A tyrosine stood out on one helix of the target, a DUF4303 domain-containing protein from Pseudomonas, in a site otherwise rich in acidic side chains. The binder was an 80-residue helical minibinder. Every structure and binding effect described here was computed, not measured.

Target sequence: MNWQALESTALTLVTKALQDLSVEHPDEQFYACALYTDSSAMTMAVAVNSVEALEEKLKGEGEEEREELMPYYKWASSEWKYEGWKGEYFKDICKDLREASDRSDILRFKERLLSLMVNVLSSLRREGFFSSFKIQEPMLFVTVTDDDGAEELENKTAELLNSSEGYNYFIRRFDG

Starting binder sequence: SVALKFSIMKRRHIIRLLAKVLIILIEDGDMGNPNFQEFLDRFNKLAKDFLEDPDAPEELKDEVREIVRELEEAIEKGNQ

Modelled complex:
Amino acid sequence: MNWQALESTALTLVTKALQDLSVEHPDEQFYACALYTDSSAMTMAVAVNSVEALEEKLKGEGEEEREELMPYYKWASSEWKYEGWKGEYFKDICKDLREASDRSDILRFKERLLSLMVNVLSSLRREGFFSSFKIQEPMLFVTVTDDDGAEELENKTAELLNSSEGYNYFIRRFDG
Amino acid sequence: SVALKFSIMKRRHIIRLLAKVLIILIEDGDMGNPNFQEFLDRFNKLAKDFLEDPDAPEELKDEVREIVRELEEAIEKGNQ
Repeated sequence: MNWQALESTALTLVTKALQDLSVEHPDEQFYACALYTDSSAMTMAVAVNSVEALEEKLKGEGEEEREELMPYYKWASSEWKYEGWKGEYFKDICKDLREASDRSDILRFKERLLSLMVNVLSSLRREGFFSSFKIQEPMLFVTVTDDDGAEELENKTAELLNSSEGYNYFIRRFDG
Repeated sequence: SVALKFSIMKRRHIIRLLAKVLIILIEDGDMGNPNFQEFLDRFNKLAKDFLEDPDAPEELKDEVREIVRELEEAIEKGNQ
């Protein structure tokens, strides 16, 4: 696997997908963006959520139930309206992941993929990509969506990708 | 309870995501991938347990049934 070339391609495609999102939904406030894979590192995808999408998910809940459900809907990327956004853009990346000879060491391969996804999001932040968005500092993190133990990964990657203030808020997202 | 509701919703989403990965493999002609059978076994177990769970709402069971049908159709086509 040429990891440097893959990272460059991933950055290009994630940039395109997020640009499309802002064009197609220009009035929405995107508060969070995640990159994710499956537990066997065969896929790469983008998930995004907005304030408006979160409110839509919570409508009809009573006030007490909204408070209890809010952390889950806000931060569980699997519930987000734009989960798997423009997944067709990542078809060739996903094929390269599955066919890579590096998969013989699957734990290292998965670690390299997770690191690549952090680097992509970090590059977007550093380059000022989100400055044109309504929320200019969305919460960024990396996750594995079919893994019950992903919270530790989400916390670790959020620390790398967000301000100390944002990170301190994020790690308490599931506190009662 | 809210905790029970979260568990049910999370299980439903894991089922959906496993199916998405399986369909990607099928559509790319990669049903021979060494992970295919493992993911299919996980999907089948989780879907069966969900559909048999008396605490799972019927509307979410209907969603899972549709996911099962879509995956079965994809597998049938991929075996052509």

The binder's first helix ran along the site, from the tyrosine, target Y72, past target E79, E83 and D146 to target M42 and R98. Its second helix met the target loop around S39 and S40. This design was the current lead at the outset, and each mutant was built on the current lead and compared with it.

The first mutant carried V21->W, replacing a first-helix valine that rested against target D38. Scoring this edit suggested far poorer predicted binding. The mutant could not be placed on the target with confidence, so there were no new contacts to read. The indole was probably too large for the space beside that target loop.

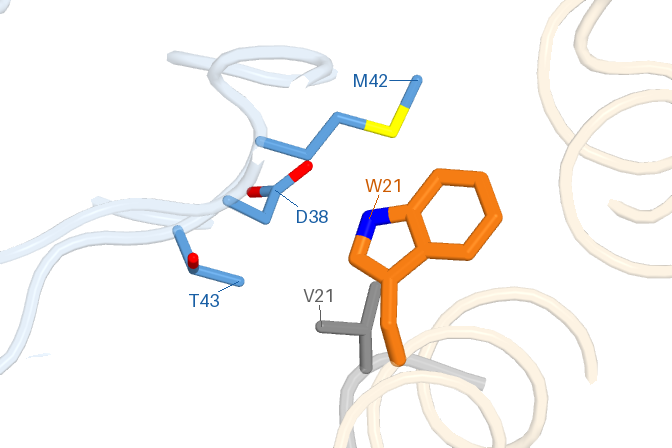
V21->W beside target D38, M42 and T43, with the old side chain in gray, the new one in orange and target residues in blue. Each close-up shows one of several predicted models, with close polar atoms joined by dashes; the description keeps to bonds found in a majority of the models.

H13->L and D30->Y came together. Binder H13, in the first helix, lay against target S78 and E79, hydrogen bonding to E79 and the S78 backbone, while binder D30, in the loop, formed a salt bridge with target R98. The binder bearing both was predicted to engage the target far less tightly than the current lead. No reliable complex emerged. Losing polar partners was a likely cause, though neither edit could be singled out.

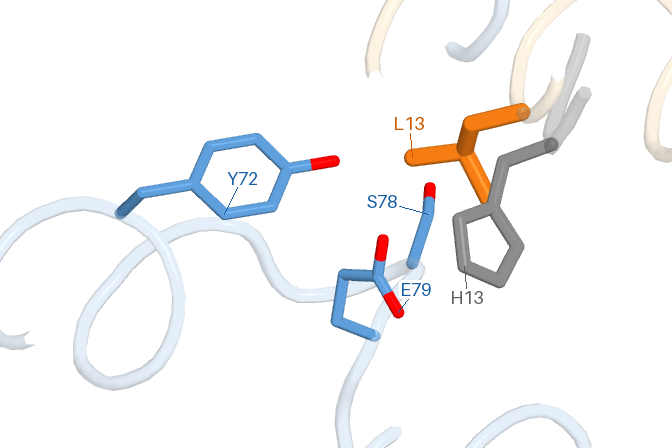
H13->L with target Y72, S78 and E79.

M9->V shortened a first-helix methionine that lay across target Y72 and Y73. Per the model, binding moved downward. The valine reached only Y72 of that pair, while binder K10 picked up target Y72 and binder I24 picked up target T43. Those gains apparently did not make up for a side chain too short to span both rings.

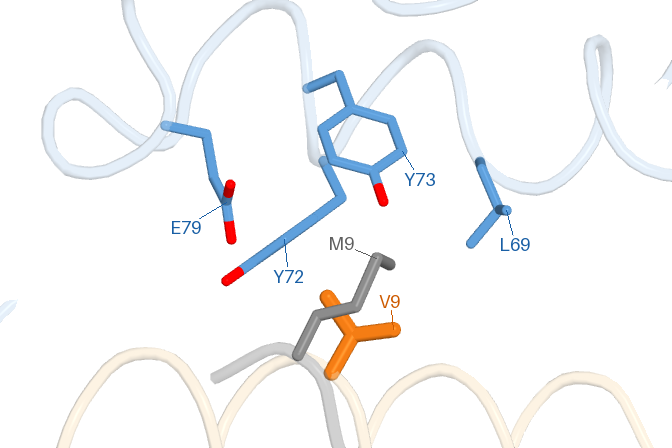
M9->V with target L69, Y72, Y73 and E79.

D30->W and N35->W replaced the loop aspartate paired with target R98 and a second-helix asparagine that hydrogen bonded to target S40 and touched target M42. What happened to predicted binding was that it fell sharply. The bound arrangement was too uncertain to interpret. Added bulk or lost polar contacts, at either position, could have been responsible.

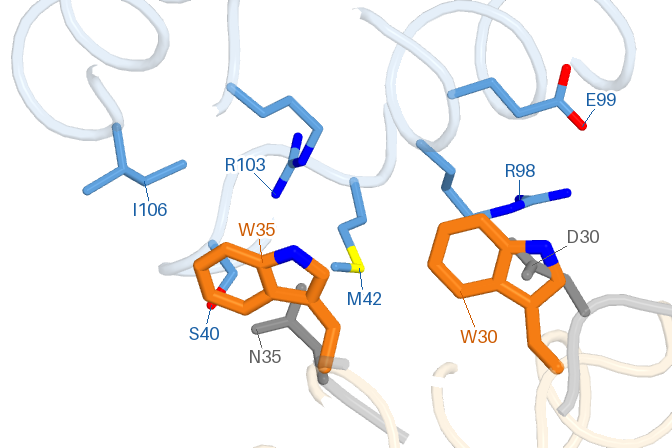
N35->W and D30->W with target S40, M42, R98, E99, R103 and I106.

F6->I changed a phenylalanine early in the first helix that leaned on target Y72. The modelled interface after this edit was plausibly far more stable, and the mutant became the current lead. The isoleucine touched both target L69 and Y72, binder V2 also reached target L69, and binder K10 settled against target Y72. A compact branched side chain seemed to fit this hydrophobic patch better than a ring, letting its neighbors close in.

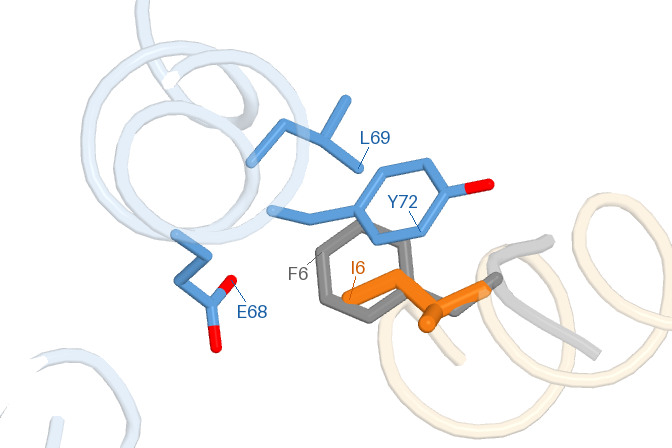
F6->I with target E68, L69 and Y72.

With I6 in place, I14->L was combined with R42->K. Binder I14, in the first helix, touched target D146. Binder R42, in the second, formed a salt bridge with that aspartate and hydrogen bonded to its backbone and to target S39. This binder was expected to engage the target about as tightly as the current lead, and was not kept. Leucine preserved the contact and lysine the salt bridge, but the hydrogen bonds disappeared, suggesting that they were dispensable here.

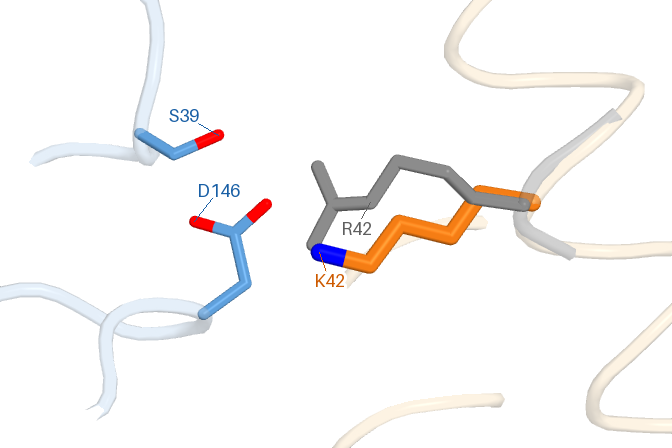
R42->K with target S39 and D146.

M9->F put a ring in place of the methionine spanning target Y72 and Y73. Per the model, binding moved neither up nor down to any clear degree, and methionine stayed. Phenylalanine still touched both tyrosines. Set beside the valine result, this implied that reach mattered more than aromatic character at binder position 9.

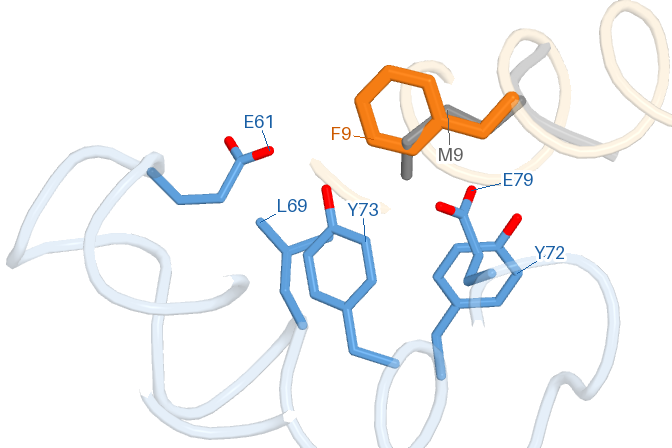
M9->F with target E61, L69, Y72, Y73 and E79.

V21->H and R42->H altered the valine that now sat against target D38 and T43 and the arginine that held target S39 and D146. Computed binding went down steeply. Binder H21 touched target D38 and M42, and binder H42 found no steady partner. Binder L18 also lost target D146, and binder L25 lost target M42 and R98. The larger residue at 21 may have lifted the helix, and a mostly neutral histidine would replace arginine's charge poorly, but the two effects were not separated.

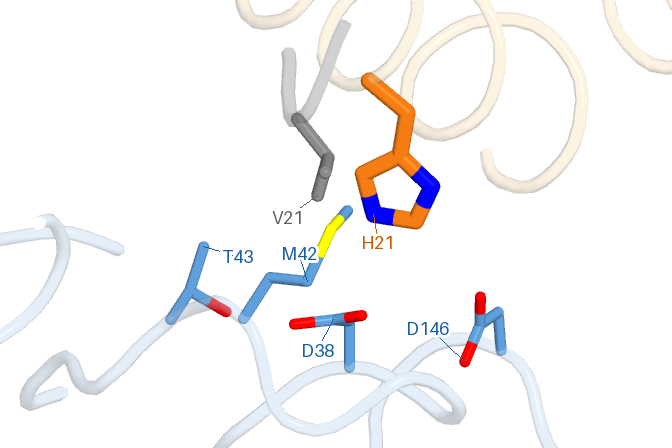
V21->H with target D38, M42, T43 and D146.

L25->E put an acid late in the first helix, where leucine had nestled against target M42 and R98. The predicted interface was plausibly far less stable. Glutamate touched the same residues without forming a salt bridge. Farther along, binder R16 lost its bonds to target S78 and E83, and contact with target D146 passed from binder L18 to L17. A charge pressed against methionine was probably costly and may have shifted the helix.

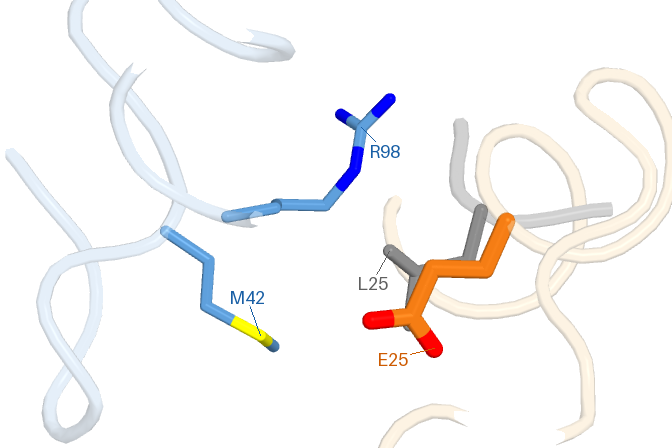
L25->E with target M42 and R98.

M9->F was then paired with V21->N, changing the methionine on target Y72 and Y73 and the valine on target D38 and T43. Scoring the pair suggested poorer predicted binding. The phenylalanine kept only target Y72, and the asparagine merely grazed the valine's partners. Salt bridges from binder K20 to target E83 and binder D28 to target K91 were lost, as was binder L25's contact with target R98. Since M9->F alone had been neutral, the polar residue at 21 was the likelier cause.

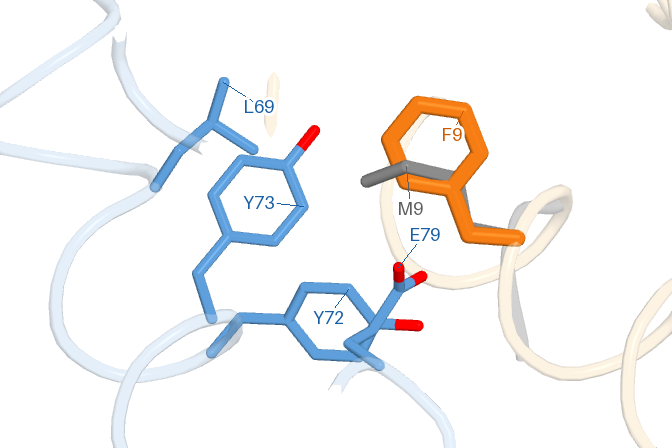
M9->F with target L69, Y72, Y73 and E79.

I6->G and I24->E edited opposite ends of the first helix. Binder I6 sat on target L69 and Y72, whereas binder I24 only brushed target T43 and R98. The binder bearing them was modelled as engaging the target far less tightly than the current lead. The glutamate gained a salt bridge with target R98, but the glycine scarcely reached target Y72. Binder K10 lost that tyrosine, and binder H13 lost target E79. Glycine may have emptied the patch and loosened the helix, although its effect was not isolated.

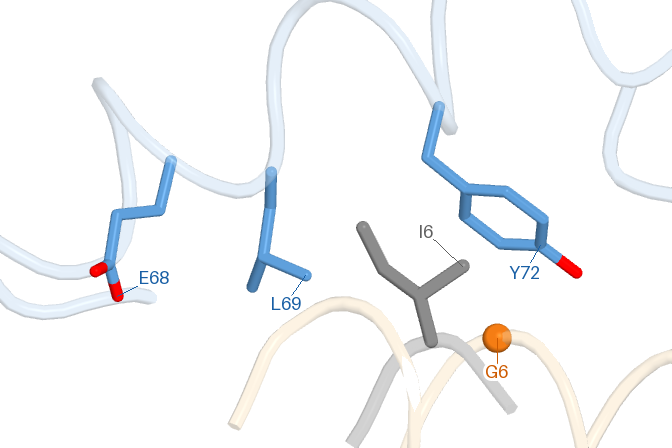
I6->G with target E68, L69 and Y72.

V2->A and L17->Y changed two first-helix residues, a valine touching target E68 and L69 and a leucine touching target T145. Per the model, binding stayed roughly level, and neither edit was retained. Alanine kept the valine's partners. Tyrosine spread over target Y36, S78, E83 and T145 and hydrogen bonded to E83. Binder N35 gained a hydrogen bond to target S40, while binder V21 lost target T43. The contacts did not explain why the wider footprint brought no benefit.

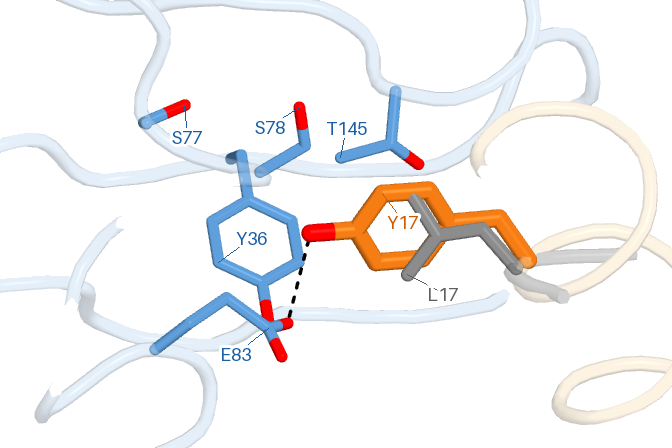
L17->Y with target Y36, S77, S78, E83 and T145.

I14->V trimmed the isoleucine lying against target D146. What happened to computed binding was that it stayed about where it was, leaving the current lead in place. Valine only skimmed target T145 and D146, so close packing at this position appeared to contribute little.

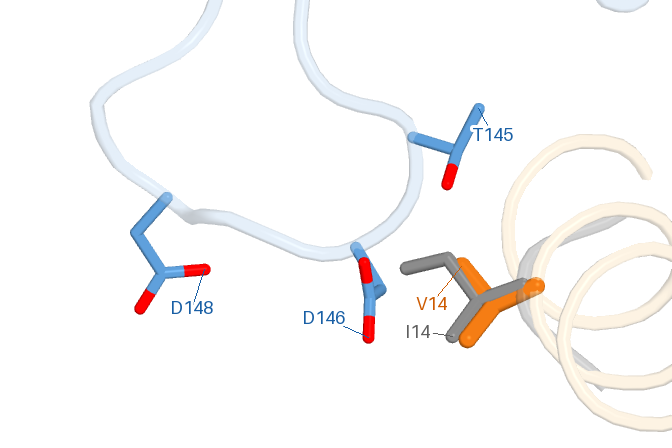
I14->V with target T145, D146 and D148.

K10->R exchanged the first-helix lysine alongside target Y72 for another long, basic residue. The modelled interface was plausibly as stable as before, and lysine was kept. Arginine lay against the same ring, presumably because either side chain could offer it a similar surface and charge.

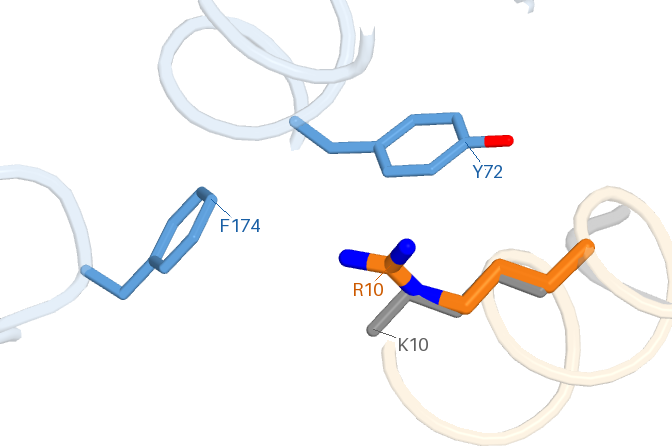
K10->R with target Y72 and F174.

H13->N and L17->A reduced two side chains a helical turn apart. The histidine touched target S78 and E79 and hydrogen bonded to the latter, and the leucine touched target T145. Scoring these edits suggested better predicted binding, and both entered the current lead. Asparagine hydrogen bonded to target Y72 as well as E79 and stayed against S78. Alanine met target T145 and D146, and binder I14 reached target D148. The added hydrogen bond or a closer seating of the helix could have helped, with the credit belonging to the pair.

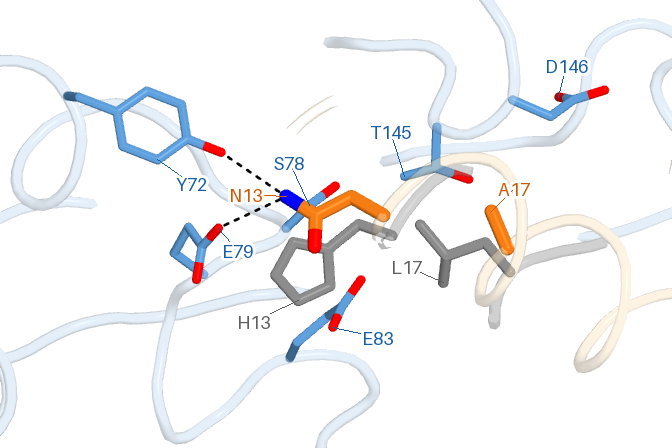
H13->N and L17->A with target Y72, S78, E79, E83, T145 and D146.

On that background, N33->E changed a loop asparagine in faint contact with target M42 and R98. The binder bearing it was predicted to engage the target about as tightly as the current lead, and was set aside. Glutamate rested on target M42 without pairing with R98, and binder K10 gained a distant salt bridge with target E151. Position 33 seemed peripheral to the interface.

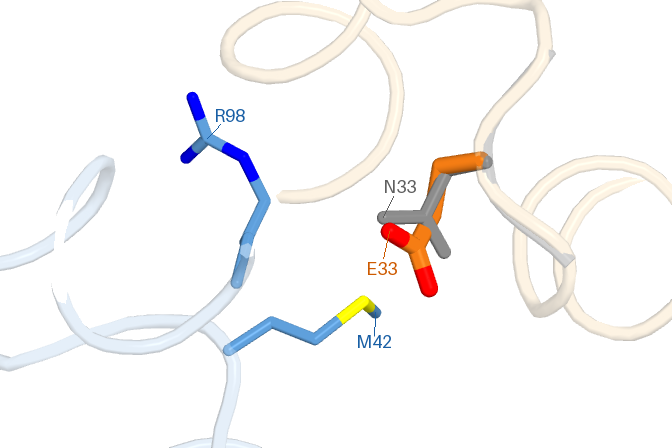
N33->E with target M42 and R98.

I14->S introduced a small polar residue where isoleucine now touched target D146 and D148. Per the model, binding moved neither clearly up nor down, and isoleucine remained. Serine touched and hydrogen bonded to target D146, while binder A17 lost contact with that aspartate and binder R42 lost the bond to its backbone. The gains and losses may have cancelled.

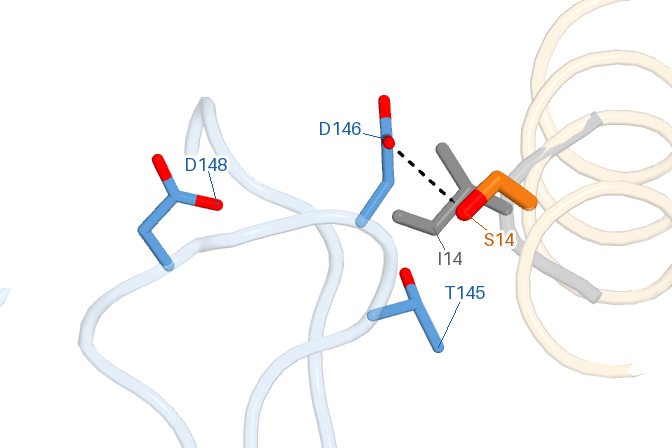
I14->S with target T145, D146 and D148.

N35->L replaced the second-helix asparagine lying against target M42. Predicted binding essentially stayed put, and the edit was not carried forward. Leucine touched the same methionine, suggesting that a side chain of this size served whether polar or hydrophobic.

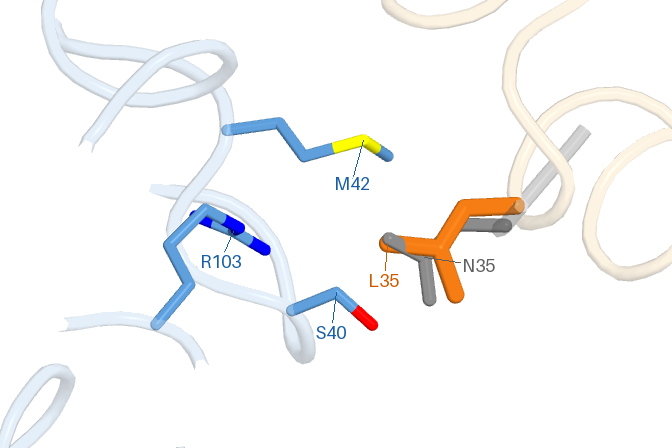
N35->L with target S40, M42 and R103.

The best design overall carried F6->I, H13->N and L17->A. It ranked far above the start in predicted binding, and its interface was modelled with confidence.

Final binder sequence: SVALKISIMKRRNIIRALAKVLIILIEDGDMGNPNFQEFLDRFNKLAKDFLEDPDAPEELKDEVREIVRELEEAIEKGNQ

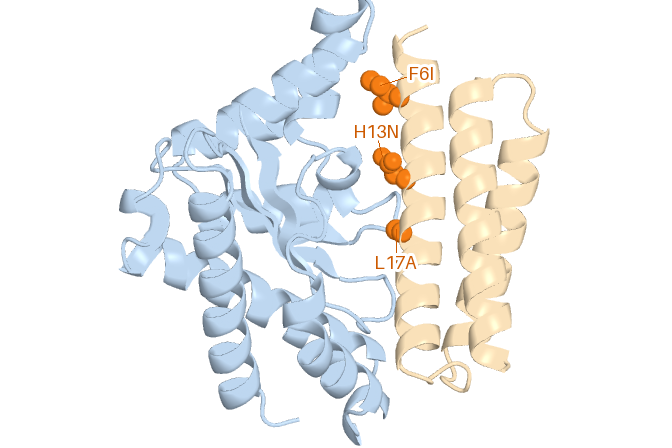
The whole final complex, with the target in pale blue, the binder in pale orange and the side chains that differ from the start as orange spheres.

Against this target, the predictions favored a helix with well-fitted hydrophobic side chains on the patch formed by target L69, Y72 and Y73. Isoleucine at binder position 6 gave the only gain traceable to a single edit, and position 9 needed the reach of methionine or phenylalanine. In the middle of the helix, they favored asparagine at 13, bonded to target Y72 and E79, together with alanine at 17. Farther on, they preferred a small nonpolar valine at 21 against target D38 and T43, and leucine at 25 against target M42 and R98.

Complementary charges lined this core in the model, though most were never tested alone. Binder K5, R12, R16, K20 and R42 met the target's acids, and binder D28 and D30 met target R98. Binder positions 2, 10, 14 and 33 tolerated the substitutions tried, as did 35 with leucine and 42 with lysine. The predictions argued against bulk or polarity at binder position 21, an acid at 25 and a short side chain at 9. On the weaker evidence of paired edits, they also disfavored stripping the side chain from 6, leucine at 13, aromatic residues at 30 or 35, and histidine at 42.